Our target is an XRE family transcriptional regulator from Bacillaceae, or possibly one domain of it: MRELNLDDLLELADEEDKLLNKKLKISKIIYETMKERNLSMKKVADQIEGIGSANISRIVHGENYKINALLKVLELLDLELEVVSKKVEK

Our starting binder is this nanobody: QVQLQESGGGLVQAGGSLRLSCAASGNDFGLFKVGWYRQAPGKERELVASIFLGRFTNYADSVKGRFTISRDNAKNTVYLQMNSLKPEDTAVYYCAAVEPFLSNTIGYRPEDYDYWGQGTQVTVSS

The two are predicted to dock like this:
């Protein structure tokens, strides 16, 4: 029987794996925007001073990256980062 | 678009080793999910190994401990190191790839992959 690697991610439930899942939500939006605009990692990196293709690869793969690198990529792609408080009920 | 080309196959005696390479043309191959499949005469194509998200590898039970998948994004290449080869490993080996985030599965079926190489023959003699 074939098992999905998603099960392996769930079984590795430590703080880094939970953080990875959150970062991959951001990574998906970035990748989809790059694809929609026909931008390769190189084309994105070439338009941002101090950012190389390795930075883009780290962001898309949910690896460690500096927040400033993420914010620069988001700005180039016309994406905004919004932080909202969780809704407190009752 | 991505084009894939396998290399490194050949004839080897049982117990030997080979390293297969999957070279890609096209942009952003380092972001793709990549798998190695094999097909022996008269059998269905089966997953050998896959790699995605830079950290998650998966192996068929029959090759665990003997085969290792890896990637070198600077060279746009994925490797399959095959050690302790057995006659049962004789097959045409195919490289396959698909863009990331198209599915919430790791792509263990051939139908989940959009791009395929031409294949390379591996023959293991006893």
């Amino acid at each position: 029987m074939r098992e999905l690697n998603l099960d392996d991610l769930l079984e590795l439930a430590d703080e880094e794996d939970k953080l990875l899942n959150k970062k991959l939500k951001i990574s998906k939006i970035i990748y989809e925007t790059m694809k929609e605009r026909n931008l390769s990692m190189k084309k994105v990196a070439d338009q941002i001073e101090g950012i190389g293709s390795a930075n883009i690869s780290r962001i898309v793969h949910g690896e460690n990256y500096k927040i400033n690198a993420l914010l620069k990529v988001l700005e180039l792609l016309d994406l905004e980062l919004e932080v909202v408080s969780k809704k407190v009920e009752k | 678009q991505v084009q894939l080309q396998e290399s490194g196959g050949g004839l080897v005696q049982a117990g030997g080793s080979l390293r297969l390479s999957c070279a890609a043309s096209g942009n952003d191959f380092g972001l793709f999910k990549v798998g190695w499949y094999r097909q022996a005469p008269g059998k269905e194509r089966e997953l050998v190994a896959s790699i995605f998200l830079g950290r998650f590898t998966n192996y068929a039970d029959s090759v665990k401990g003997r085969f290792t998948i890896s990637r070198d994004n600077a060279k746009n290449t994925v490797y399959l190191q095959m050690n302790s080869l057995k006659p049962e490993d004789t097959a045409v080996y195919y490289c396959a790839a698909v863009e990331p985030f198209l599915s919430n599965t790791i792509g263990y079926r051939p139908e989940d992959y959009d791009y395929w190489g031409q294949g390379t023959q591996v023959t293991v003699s006893s």

The site we will look at includes the target's N-terminal stretch, M1 to L9, and a largely helical surface bearing L24, Y31, K35, M41, V60 and H61. Numbering runs sequentially along each chain, without an antibody scheme, and substitutions are always in the binder. Every structure and outcome here is computed, and none is measured.

## Mutant 1: L31F + T57R

We begin in CDR1 and CDR2. The starting design has no reliable pose, so the old contacts are unknown. Predicted binding is weaker. The mutant cannot be placed either, which leaves us without a structural explanation.

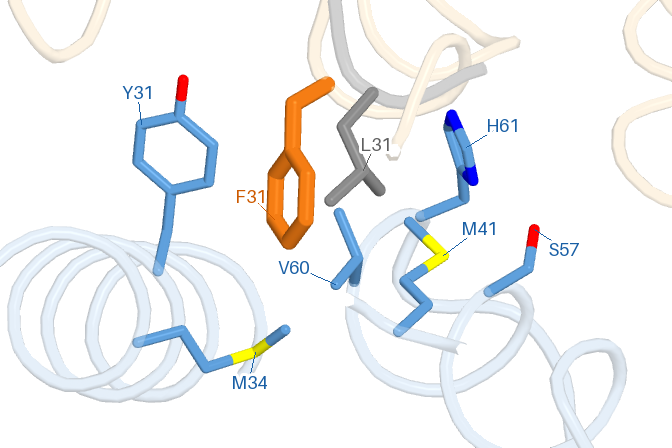
L31F near target Y31, M41 and H61, with the old side chain gray, the new one orange and target residues blue. In every panel, a dashed line is a polar contact in that particular model; the text follows the consensus of the predictions, so the two can differ.

## Mutant 2: F56Y + E99L

Again from the start, with contacts unknown, we add a hydroxyl in CDR2 and remove a charge in CDR3. The pair is predicted to diminish binding, and no trustworthy pose emerges to tell us why.

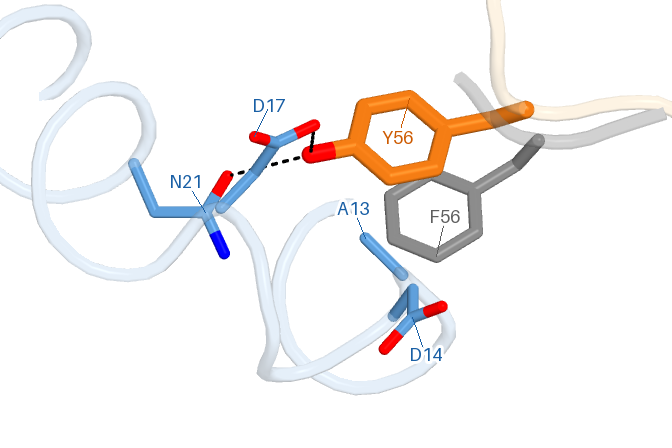
F56Y near target D14, D17 and N21, with the old binder laid onto the new pose.

## Mutant 3: L31I + Y108S

Still without known contacts, we swap a CDR1 leucine for its isomer and remove a CDR3 ring. This mutant is predicted to bind more tightly and becomes the running best. Now we have a pose: I31 sits against target Y31, V60 and H61, and S108 meets target M1. Either substitution could be responsible.

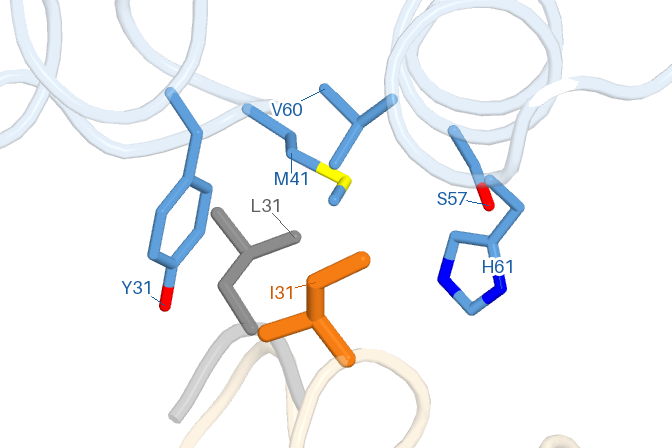
L31I among target Y31, V60 and H61.

## Mutant 4: F52V

In CDR2, F52 rests on target L9. With valine there, predicted binding is much weaker and the pose becomes uncertain. This version of the binder may depend on the ring's reach to that leucine.

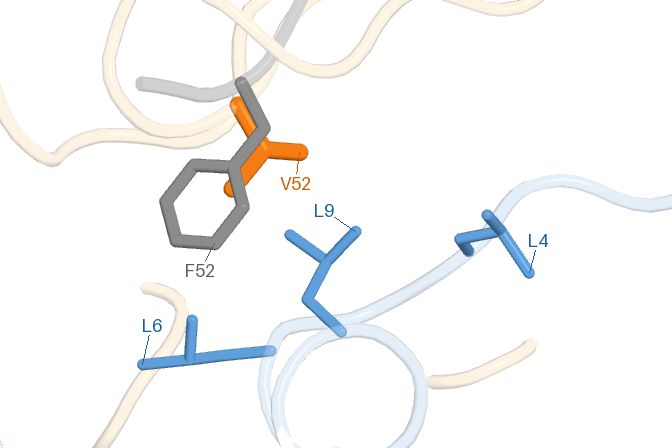
F52V beside target L4, L6 and L9.

## Mutant 5: E99G + P100A

In CDR3, E99 hydrogen-bonds to target Y31 and forms a salt bridge with target K35, while P100 grazes target L6. Replacing both is predicted to be damaging, and no clear pose remains. Lost polar bonds or a floppier loop could each explain it.

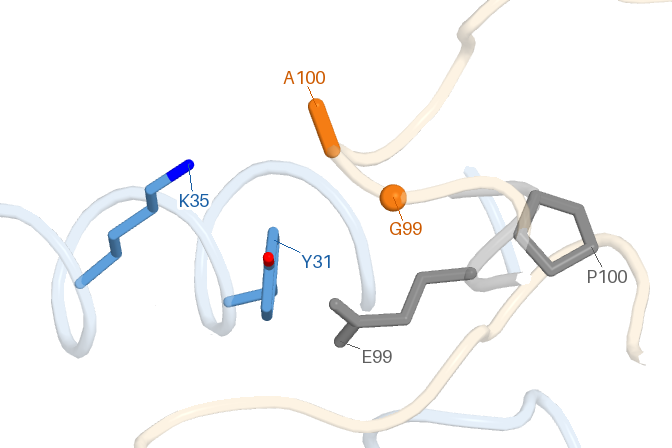
E99G + P100A beside target Y31 and K35.

## Mutant 6: F101V + L102Y

Further along CDR3, F101 nestles among target L6, S27, K28 and Y31, and L102 lies against target Y31, E32 and K35. The mutant is predicted to bind far worse, with no dependable placement. Valine may underfill the ring's space, or tyrosine may crowd the helix.

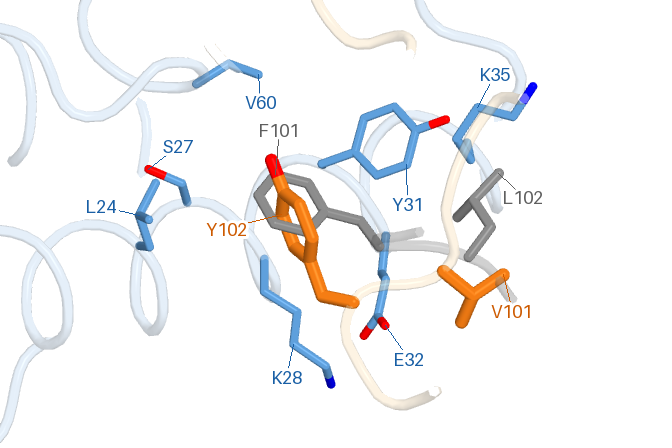
F101V + L102Y along target K28, Y31, E32 and K35.

## Mutant 7: I31L + F52V

Here I31 touches target Y31, V60 and H61, and F52 touches target L9. The pair is predicted to boost binding, and we carry it forward.

The pose shifts. L31 keeps those partners, adds target M41 and S57, and makes a backbone hydrogen bond to target H61. Binder N27 and D28 reach target S40, and D28 bonds to the backbone of target M41. Meanwhile V52 has no steady partner, and binder R55 and F56 lose some packing.

Since F52V alone is predicted to be damaging, leucine 31 makes the difference here, probably by letting CDR1 take over some of the load from CDR2.

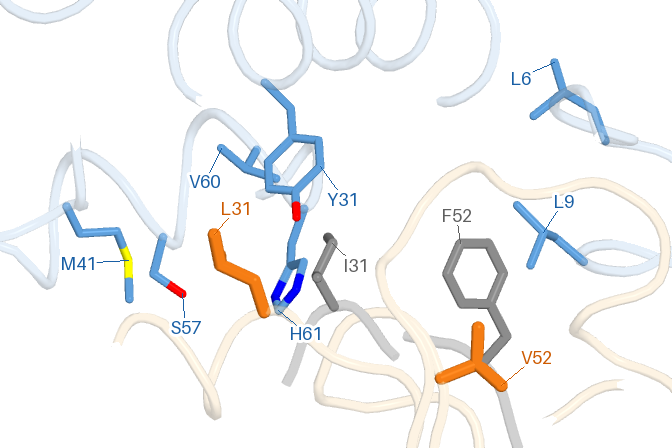
I31L + F52V with target L9, Y31, M41 and H61.

## Mutant 8: F56D + F101N

F56 now contacts target L10 and L20, and F101 contacts target L24, S27, K28, Y31 and V60. Making both polar is predicted to diminish binding sharply, and the pose is unresolved. Small polar groups probably cover these greasy surfaces poorly, though we cannot divide the blame.

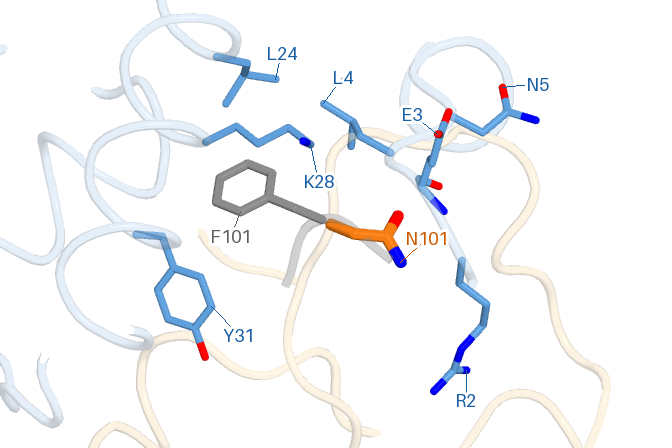
F101N near target L24, K28 and Y31, with the mutant laid onto the earlier pose.

## Mutant 9: D28V + L53T

D28 lies against target S40 and bonds to the backbone of target M41, while L53, in CDR2, touches target L24 and H61. Predicted binding is far weaker, with no reliable pose. Valine cannot make aspartate's hydrogen bond, and threonine offers less hydrophobic surface than leucine, so both may contribute.

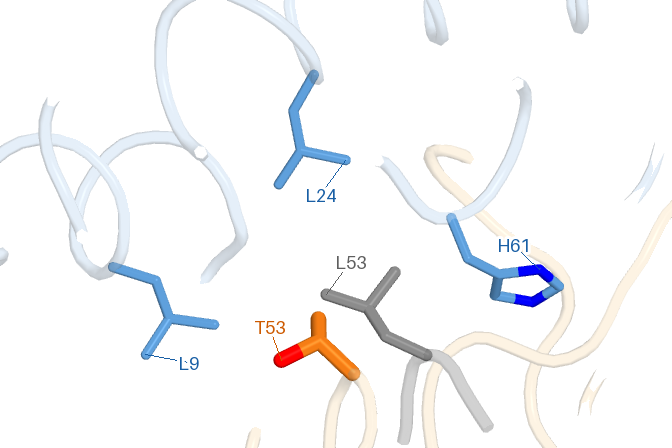
L53T near target L9, L24 and H61.

## Mutant 10: K33N

K33, in CDR1, has no lasting contact with the target. With asparagine, the design is predicted to bind much more tightly and becomes the running best. N33 has no steady partner either. Elsewhere, binder N58 gains packing against target L4, and binder R55 loses a salt bridge to target E63. These changes hardly explain so large a gain; shedding lysine's bulk or charge may help indirectly.

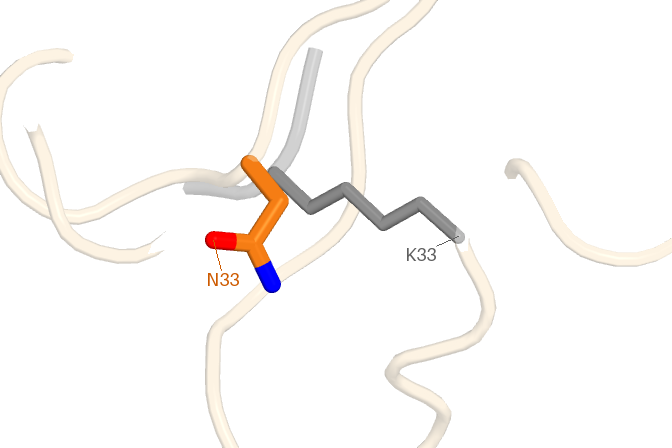
K33N, with no target residue near enough to draw.

## Mutant 11: V52K

V52 only brushes target L9. Lysine is predicted to be tolerated, with no real gain, so we keep valine. The pose shifts, K52 finds no steady partner, and binder N58 loses its packing on target L4. Position 52 apparently contributes little now.

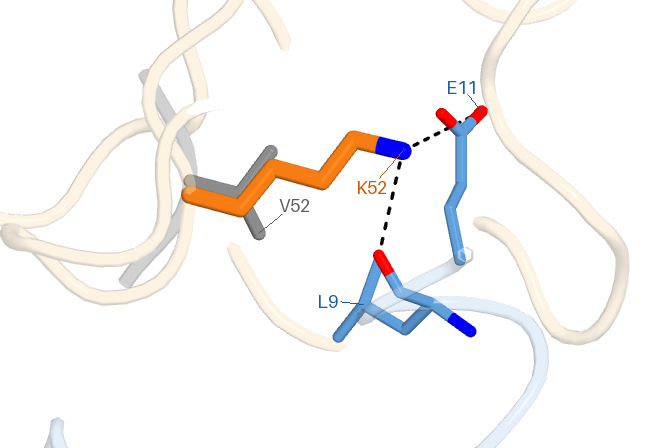
V52K near target L9 and E11.

## Mutant 12: F101W + S108G

F101 sits among target L24, S27, K28, Y31 and V60, and S108 touches target E3. This mutant is predicted to bind more weakly. Tryptophan reaches target L6 and L10 and bonds to the backbone of target V60, but binder L53 and F56 lose target L24 and L20, respectively. G108 only grazes target E3. The larger ring may displace its neighbours, or glycine may loosen the loop.

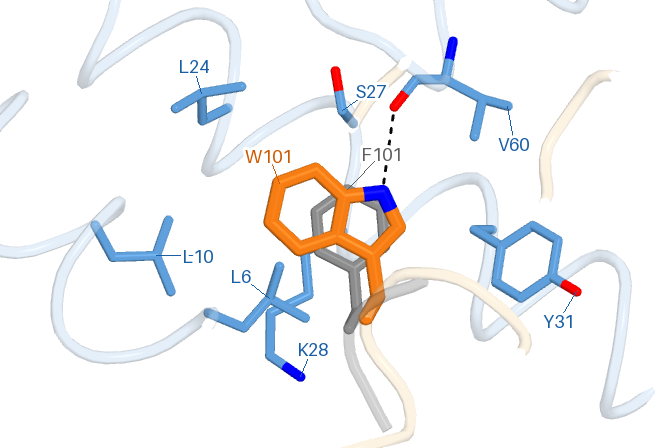
F101W among target L6, L24, Y31 and V60.

## Mutant 13: D28H + N104T

D28 bonds to the backbone of target M41, and N104, in CDR3, pairs backbone to backbone with target L6. The substitutions are predicted to be severely damaging, leaving no credible pose. Losing aspartate is a plausible cause, but branched threonine could also disturb the pairing.

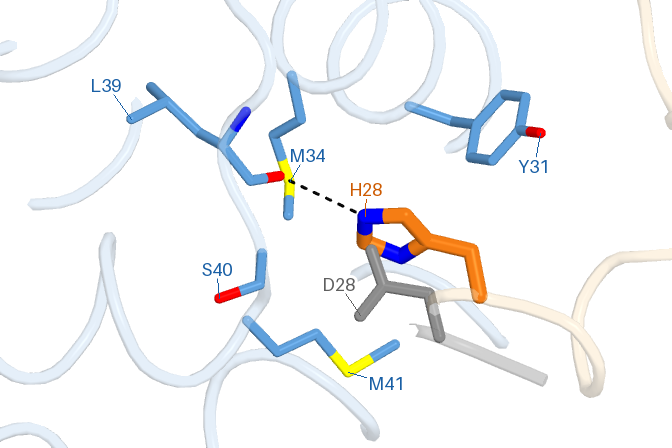
D28H near target L39, S40 and M41.

## Mutant 14: N58S + N104H

N58 touches target L4 and bonds to the backbone of target R2, while N104 pairs with target L6. Predicted binding is about the same, and the running best stands. S58 loses steady contact, but H104 makes a backbone hydrogen bond to target N5, and binder F101 picks up target L6. The gains may offset the losses.

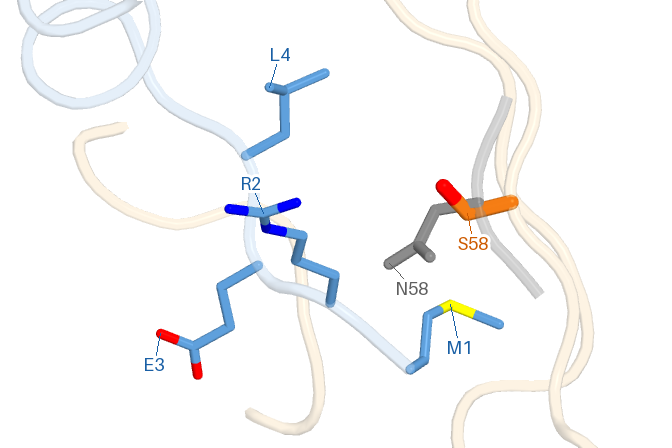
N58S beside target R2, E3 and L4.

## Mutant 15: I106F + S108W

I106 pairs its backbone with that of target L4, and S108 rests on target E3. Two aromatics here are predicted to be tolerated without benefit, so neither is kept. F106 covers target N5, L6 and L9, while W108 touches target E3 and L4 and bonds to the latter's backbone. This perhaps just repays the lost pairing and binder N58's lost packing.

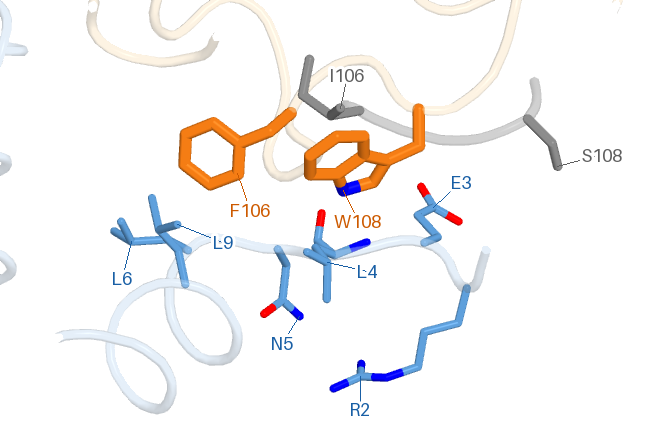
I106F + S108W along target E3, L4, N5, L6 and L9.

## Mutant 16: G54S + P100W

G54, in CDR2, skims target H61, and P100 leans on target Y31. The mutant is predicted to bind much worse and cannot be placed with confidence. Trading a compact, rigid proline for tryptophan may distort CDR3, although serine could share the blame.

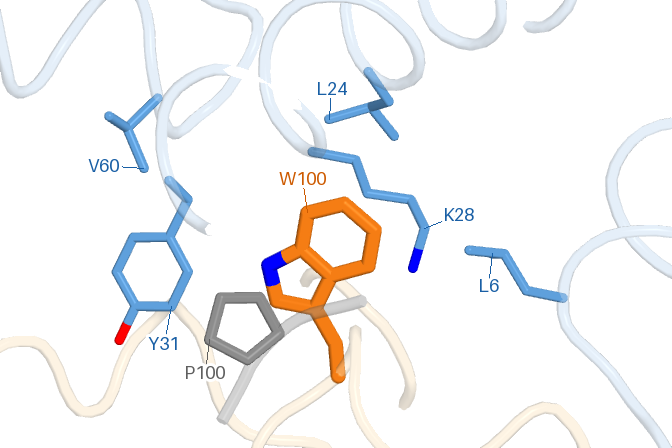
P100W near target L6, K28 and Y31.

## Mutant 17: G54A + N104S

Again we start with G54 lightly touching target H61 and N104 paired with target L6. Predicted binding is weaker. A54 settles against target H61, but S104 loses the pairing and merely brushes target N5 and D7, and binder N58 slips off target L4. A looser hold on the N-terminal stretch may outweigh alanine's contact.

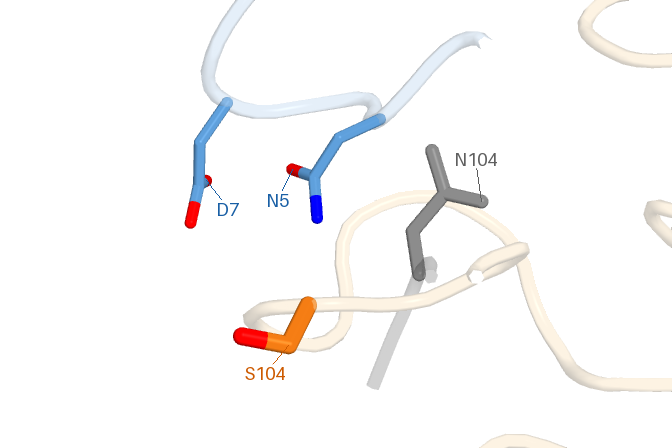
N104S near target N5 and D7, with the old binder laid onto the new pose.

## Mutant 18: T105S

T105, in CDR3, lies against target N5. Removing its methyl leaves predicted binding essentially unchanged, and we keep threonine. S105 has no steady contact, suggesting that this packing matters little.

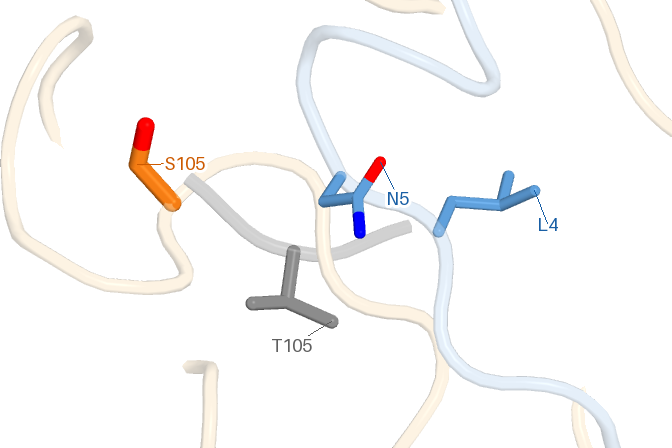
T105S beside target L4 and N5.

## What the predictions favor

The overall best is mutant 10, which carries K33N + F52V + Y108S, with leucine back at position 31: QVQLQESGGGLVQAGGSLRLSCAASGNDFGLFNVGWYRQAPGKERELVASIVLGRFTNYADSVKGRFTISRDNAKNTVYLQMNSLKPEDTAVYYCAAVEPFLSNTIGSRPEDYDYWGQGTQVTVSS

It is predicted to bind far better than the start, with moderate confidence in the interface.

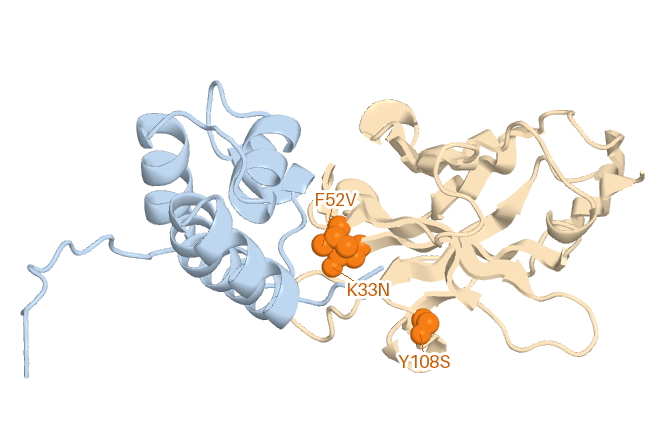
The final complex, with the target pale blue, the binder pale orange and side chains that differ from the start as orange spheres.

So what does this target want? The predictions favor hydrophobic side chains of the right size on its helical surface: binder L31 against target Y31, M41, V60 and H61, binder L53 and F101 around target L24, and binder F56 on target L9 and L20. They also favor keeping two acids, binder D28 for the backbone of target M41 and binder E99 for target Y31 and K35. Most of this evidence comes from paired substitutions, so individual roles remain inferences.

Along the target's N-terminal stretch, binder positions 104 and 106 make backbone hydrogen bonds, and several side-chain changes are tolerated. At binder position 33, asparagine is strongly favored over lysine despite making no steady contact, while valine at 52 is favored with leucine at 31 but not with isoleucine.

The predictions argue against small polar replacements for the binder's hydrophobic anchors, removing its two acids, replacing its G54 or P100, and resizing its F101, even when a larger ring reaches more of the target.